Engineer: Which surface of the target does the binder cover? The target is a bacterial YkgJ family cysteine cluster protein, and the binder is a 64-residue minibinder.

Target: MPSDHTQPEEIFECKQCGDCCRGYGGTFVTPEDIAAISAYVHTDPKEFVEKWCAFSGSRPVLAQKADGYCVFWDRVCTIHPVKPRMCRAWPYIESVMIDPGNWEIMSSMCPGIKTGVGPETIRACVRRHLADLPPAGSRHLEQPVSEGRSTNDRHL

Starting binder: QPIQRVRVRVGGREVEVEIPLTEEQRREIERLSRNGVVSLRELLKHLSSAQRFKLFQILYEQLQ

Structure prediction before any mutation:
Amino acid sequence: MPSDHTQPEEIFECKQCGDCCRGYGGTFVTPEDIAAISAYVHTDPKEFVEKWCAFSGSRPVLAQKADGYCVFWDRVCTIHPVKPRMCRAWPYIESVMIDPGNWEIMSSMCPGIKTGVGPETIRACVRRHLADLPPAGSRHLEQPVSEGRSTNDRHL
Amino acid sequence: QPIQRVRVRVGGREVEVEIPLTEEQRREIERLSRNGVVSLRELLKHLSSAQRFKLFQILYEQLQ
């Protein structure tokens, strides 16, 4: 009976533990992310990229502090209502659609993930959440938001 | 930790990921590989929490 109406918010709630905010190479941002975040922090988008972003090749990422945390992490995510698409997708990612058992593994890393949820409920929630996200924009390299520098050339 | 190139089976798909691993982790993952490919479940068992987040971020980018 495929009438499961469980909403994604019923199986996950970010507890702002910060563990995922310390990412290798920084968090990728789309042009839509830059627009939303810059508006949220009352900064012109070009100035935002110059001050708060770095580049992984030609792709913009949120800058990191010296301790490896996102520049917007300060005991909480200070941009949480407008966090990047990459952050909004978690934990509803394709690898969980492929194998819902990954949900339980991820729960050991992320306290916001509810355990004991059936695999078909997990799949339905992932599908629902991904359907509500804006398209990823598969070619970030074709959406430069500024005449940014390419001097930060860390290929990891 | 040196960046290692690992071939990972995720369901019916194979993806190559670059992830920092200790030498001990690299050896163990190689031991657990079959035809040069390790299952995602086996790989995750040998990673720290931080490495697991990194792996899931890489898979997000590669599997969408």

Analyst: It covers a patch of helices and loops. The target's M86, W90, I93, I105, M106 and M109 provide a hydrophobic surface, flanked by the loop around Y24 and by charged residues such as R59, R85 and D99. The binder lays its third helix across this patch, with its strands and second helix at the margins. All the structures and outcomes here are computed, and nothing is measured.

Engineer: The first trial is R52E/L63A, both in the binder's third helix. What happens?

Analyst: Predicted binding is far weaker than for the start, which remains the current lead. R52 originally hydrogen-bonds to the target's S108 and rests against M109, while L63 meets the target's E94 and S95. With one charge reversed and one side chain shortened, the model finds no reliable placement for the binder. Either mutation could be responsible.

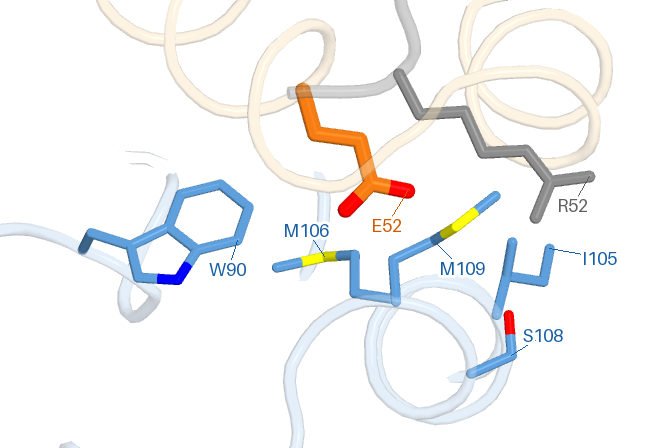
R52E near the target's W90, I105, M106, S108 and M109, with the old side chain gray, the new one orange and target residues blue. These views use one predicted model apiece and draw its polar contacts as dashes; the text counts only contacts that most of the models share.

Engineer: What about A50E, in the same helix?

Analyst: The modelled interface improves, and this becomes the current lead. The alanine has no consistent contact, whereas the glutamate just reaches the target's G23. The binder's F56 also picks up the target's I105. A longer, acidic side chain may suit this loop, which carries R22, but such light contact explains little.

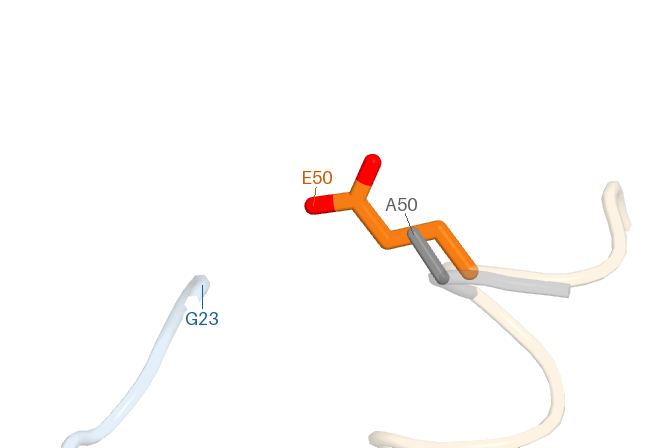
A50E beside the target's G23.

Engineer: How does F56Y/E61M do, further along that helix?

Analyst: It is a better predicted binder, so both mutations carry forward. Y56 keeps the phenylalanine's contacts with the target's W90, I93, N102, I105, M106 and M109, adds S95, and hydrogen-bonds to N102. M61 gives up the glutamate's salt bridge to the target's R59, stays against F28 and reaches M86. Elsewhere, the binder's R13 and Q64 lose the target's I98 and R85, respectively. This trial alone cannot divide the credit between the mutations.

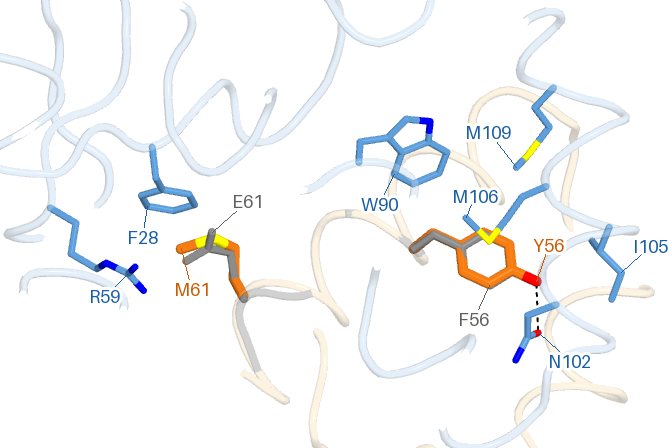
F56Y/E61M with the target's F28, R59, W90, N102, I105, M106 and M109.

Engineer: And K54S, also in the third helix?

Analyst: It outperforms the current lead in silico and takes its place. The lysine lies against the target's G23 and Y24, while the serine keeps Y24 and hydrogen-bonds to its backbone. The binder's E50 now settles against the target's G23, and M61 against the target's R59, although Y56 loses I105. A short polar side chain plausibly fits more easily beside this loop.

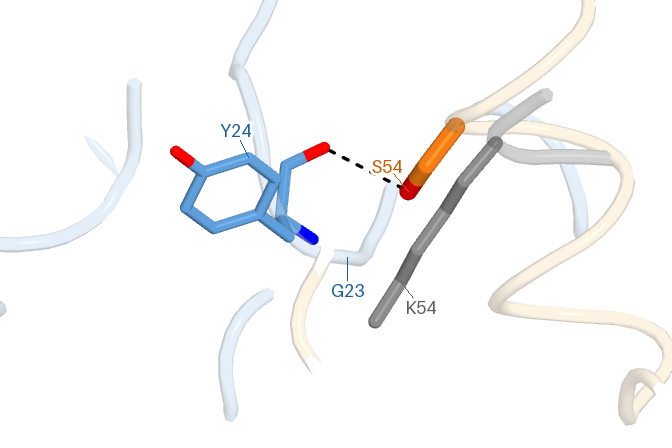
K54S next to the target's G23 and Y24.

Engineer: What comes of G12D/Q57R, in a binder loop and the third helix?

Analyst: Predicted binding is essentially unchanged, and neither is kept. Position 12 has no stable contact with either residue. Q57 hydrogen-bonds to the backbone of the target's C20 and touches M86, and arginine extends that bonding to the backbone of R22, Y24 and G26. The binder's M61 gains the target's M86, but I58 loses Y24 and Y60 loses I93, which may offset the new bonds.

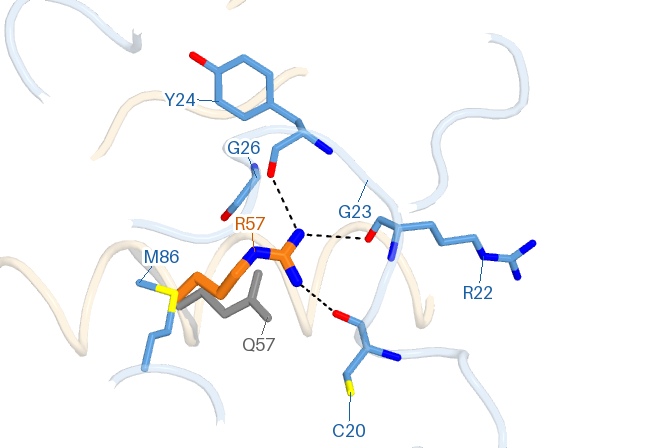
Q57R among the target's C20, R22, G23, Y24, G26 and M86.

Engineer: What does R52Y do?

Analyst: The modelled interface deteriorates sharply, so it is dropped. In the current lead, R52 lies against the target's M109. Tyrosine reaches W90 and M106 as well, but the binder shifts. Its K45 gains the target's I105 and its Y56 gains M86, while its I3, V10 and L44 lose Y24, I98 and I105, respectively. The rigid ring probably finds room only by displacing the binder from its other supports.

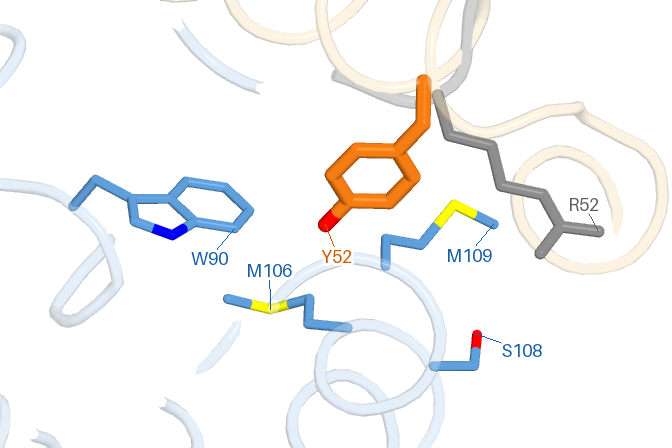
R52Y with the target's W90, M106, S108 and M109.

Engineer: How about E18K/Y60V, in the second strand and third helix?

Analyst: This design is much less likely to bind, by the model, and is discarded. E18 only grazes the target's Y24, whereas Y60 hydrogen-bonds to R85 and covers M86, A89 and I93. The mutant has no dependable bound position. Valine lacks both the reach and the hydroxyl of tyrosine, making it the likelier cause, though the charge reversal at 18 may contribute.

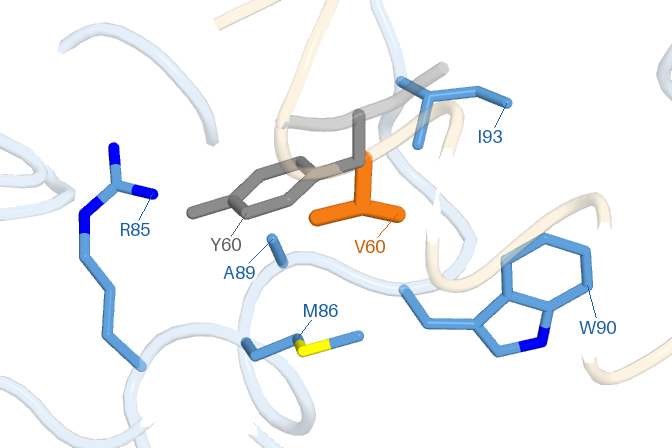
Y60V with the target's R85, M86, A89, W90 and I93.

Engineer: What if the mutation is R52M?

Analyst: It performs about the same in silico, and the current lead stays. Methionine rests on the target's M109 as arginine does, while the binder's M61 loses the target's R59. The positive charge at 52 therefore seems dispensable. Both side chains are unbranched and flexible, which may be what separates them from tyrosine here.

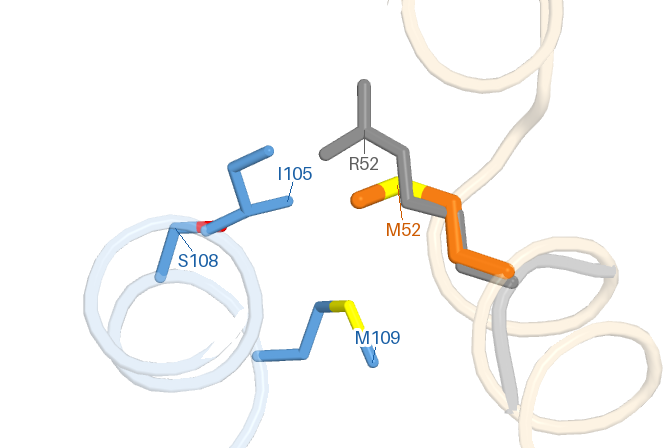
R52M near the target's I105, S108 and M109.

Engineer: And Q57R by itself?

Analyst: There is no real change in predicted binding, so glutamine stays. Arginine again bonds to the backbone of the target's C20, R22, Y24 and G26. The binder's R52 gains a hydrogen bond to S108 and its M61 gains M86, but I58 and Y60 again lose the target's Y24 and I93. Extra hydrogen bonds need not help when packing is lost alongside them.

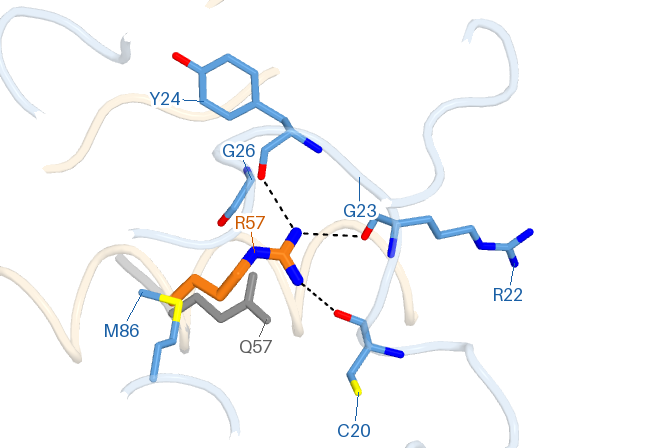
Q57R with the target's C20, R22, G23, Y24, G26 and M86.

Engineer: What does V10I bring, in the first strand?

Analyst: The modelled interface holds level, and the mutation is not adopted. Valine already meets the target's I98, and the slightly larger isoleucine also reaches S95. Either branched hydrophobic residue appears adequate at this margin.

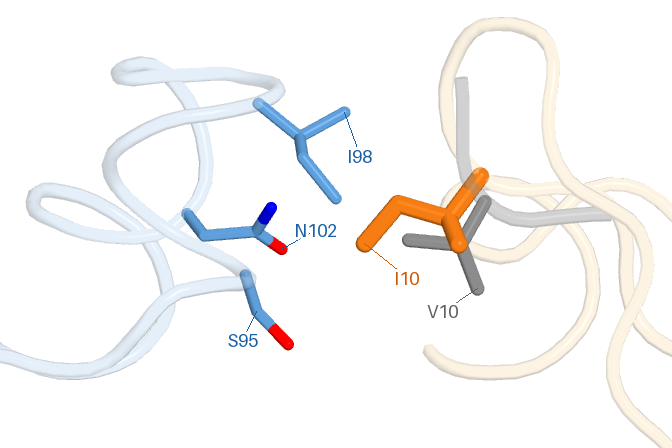
V10I beside the target's S95, I98 and N102.

Engineer: How does E30R/R52M compare, spanning the first and third helices?

Analyst: It is about as likely to bind, by the model, as the current lead, which stays. Position 30 makes no lasting contact with either charge. M52 again keeps the target's M109, and the binder's M61 again loses the target's R59, so the result mirrors R52M alone.

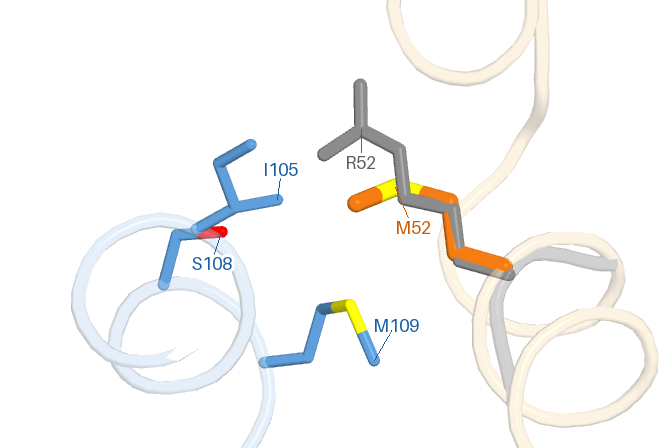
R52M with the target's I105, S108 and M109.

Engineer: What happens with Y56E?

Analyst: It is a far poorer predicted binder and is set aside. The tyrosine sits among the target's W90, I93, S95, M106 and M109 and hydrogen-bonds to N102. With glutamate, no convincing complex emerges. The likely reason is that it removes the ring and puts a charge into largely hydrophobic surroundings, where shedding water is costly.

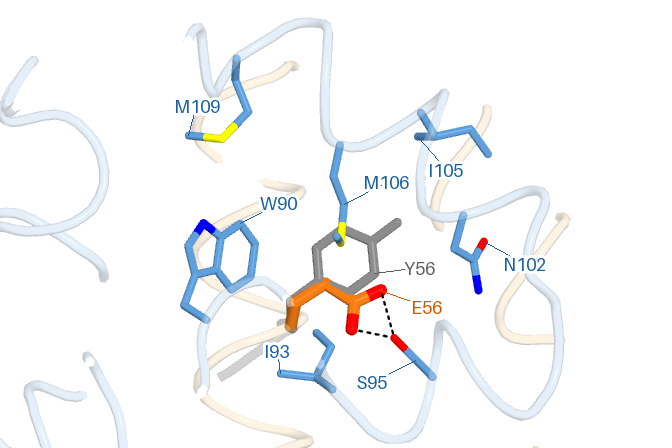
Y56E amid the target's W90, I93, S95, N102, I105, M106 and M109.

Engineer: And P20D/M61D, in the second strand and third helix?

Analyst: The pair underperforms by a wide margin in silico and is not kept. The binder's P20 lies against the target's Y24, a contact that aspartate loses. D61 stays beside the target's F28 and turns methionine's packing against R59 into a salt bridge. Meanwhile, the binder's Q57 loses its bond to the target's C20, and I58 loses Y24. The salt bridge apparently cannot make up for a looser hold on that loop, but the blame cannot be pinned on one mutation.

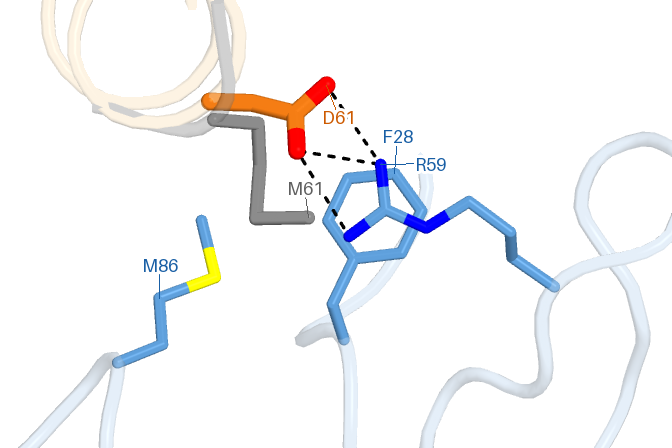
M61D with the target's F28, R59 and M86.

Engineer: What about I19M, in the second strand?

Analyst: Predicted binding stays much the same, and the current lead stands. Isoleucine only brushes the target's Y24, while the longer methionine makes fuller contact. Other binder residues already meet that ring, so more packing may add little.

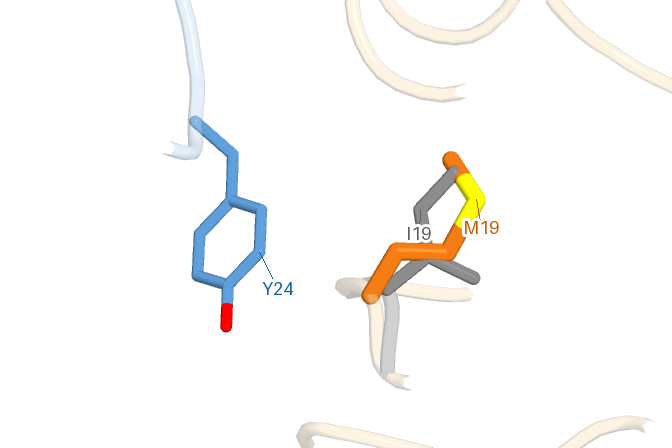
I19M beside the target's Y24.

Engineer: How does I3Y/F53V fare, in the first strand and third helix?

Analyst: Predicted binding is weaker, so neither carries forward. Y3 keeps the isoleucine's contact with the target's Y24 and adds a hydrogen bond to its backbone. F53 spans the target's D19, C20, W90 and M109, but valine retains only C20 and M109. The binder's Y56 gains the target's I105 and I58 gains G25, while L44 loses I105. Losing the ring against W90 is a plausible cause, though F53V is not isolated here.

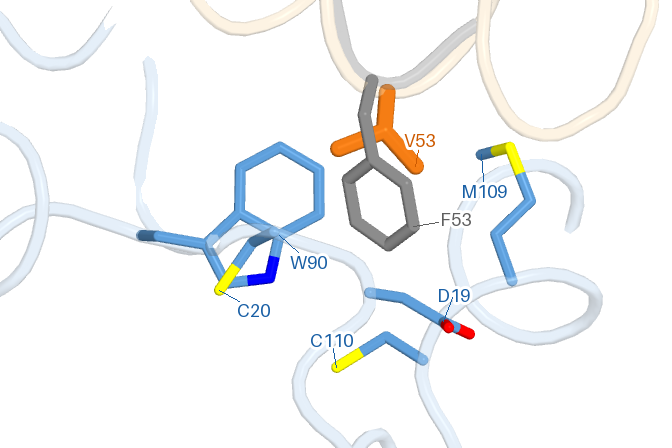
F53V with the target's D19, C20, W90, M109 and C110.

Engineer: What is the result of I3N/L59A, in that same strand and helix?

Analyst: The modelled interface deteriorates severely, and the pair is dropped. I3 rests on the target's Y24, and the binder's L59 only skims the target's S95. After the mutations, the binder has no well-defined position on the target. Asparagine may be too polar to replace that packing, or the leucine may support the binder's own fold. The contacts cannot settle which.

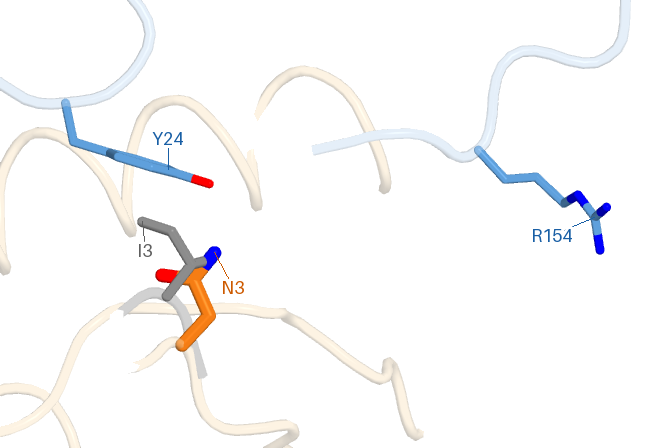
I3N with the target's Y24 and R154.

Engineer: And E18Q?

Analyst: It is neither a better nor a poorer predicted binder, so glutamate stays. Both residues just graze the target's Y24, and elsewhere the binder's M61 gains M86. The negative charge at 18 seems unnecessary, though that does not show that lysine is tolerated.

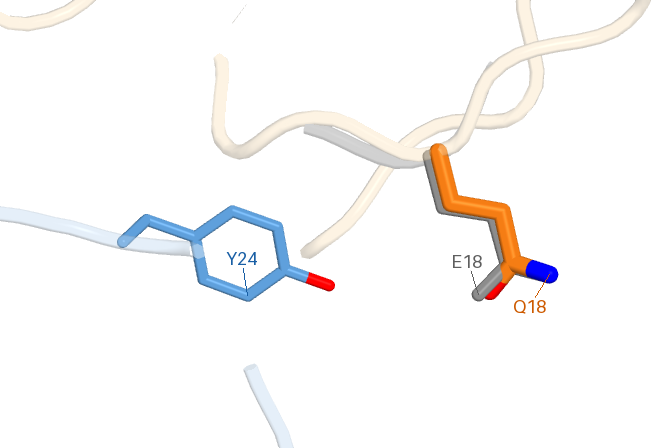
E18Q beside the target's Y24.

Engineer: What does Y56F do?

Analyst: It underperforms in silico, and tyrosine is retained. Phenylalanine still meets the target's W90, I93, N102, M106 and M109, but loses S95 and the hydrogen bond to N102. The two residues differ only by a hydroxyl, which suggests that this group contributes to the earlier gain from F56Y/E61M.

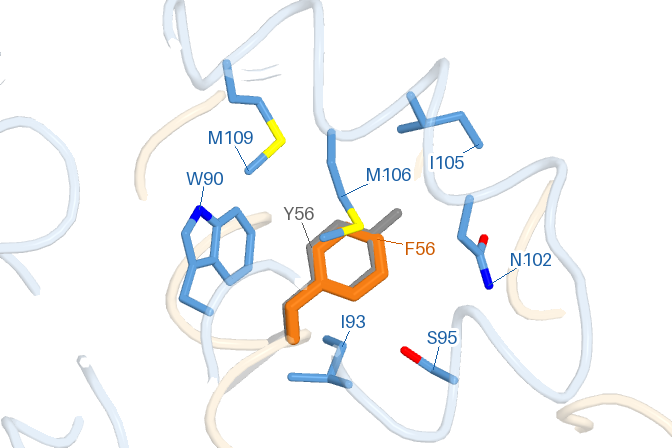
Y56F among the target's W90, I93, S95, N102, I105, M106 and M109.

Engineer: Which design comes out best overall?

Analyst: The one carrying A50E/K54S/F56Y/E61M, a far better predicted binder than the start. Its interface is modelled with confidence and includes a salt bridge from the binder's E50 to the target's R22.

Final binder: QPIQRVRVRVGGREVEVEIPLTEEQRREIERLSRNGVVSLRELLKHLSSEQRFSLYQILYMQLQ

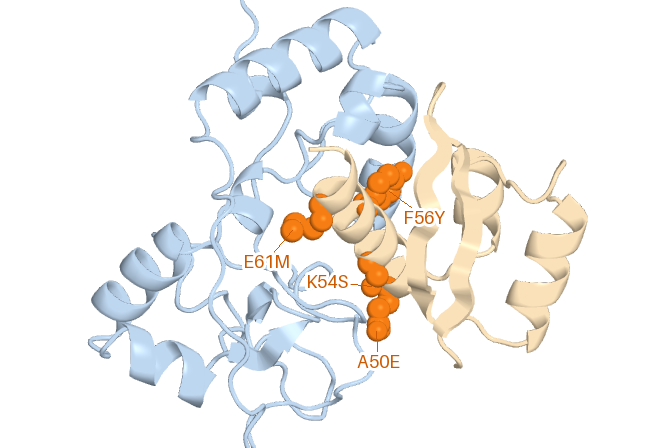
The whole final complex, with the target pale blue, the binder pale orange and side chains that differ from the start as orange spheres.

Engineer: So what does this target want from a binder?

Analyst: The predictions favor a helix that presents aromatic side chains to the hydrophobic patch. The clearest case is binder position 56, where tyrosine packs near the target's W90 and bonds to N102. They also favor keeping the binder's F53 against W90 and Y60 against R85 and M86, although that evidence comes from paired mutations.

Along the target's R22 to Y24 loop, they favor glutamate at binder position 50 and a small serine at 54, with glutamine or arginine at 57 to bond to the backbone. Position 52 suits a flexible arginine or methionine against the target's M109. Methionine at 61 fits beside the target's F28, though its own contribution is unresolved. The binder's I3, P20 and I58 supply nonpolar contact with Y24, and valine or isoleucine at 10 covers I98.

The predictions argue against an acidic residue at 56 and a tyrosine at 52 and, less certainly, against shrinking the binder's F53, L59, Y60 or L63 or replacing its I3 or P20 with small polar residues. Added contacts bring no reliable predicted gain, especially when they disturb the packing already in place.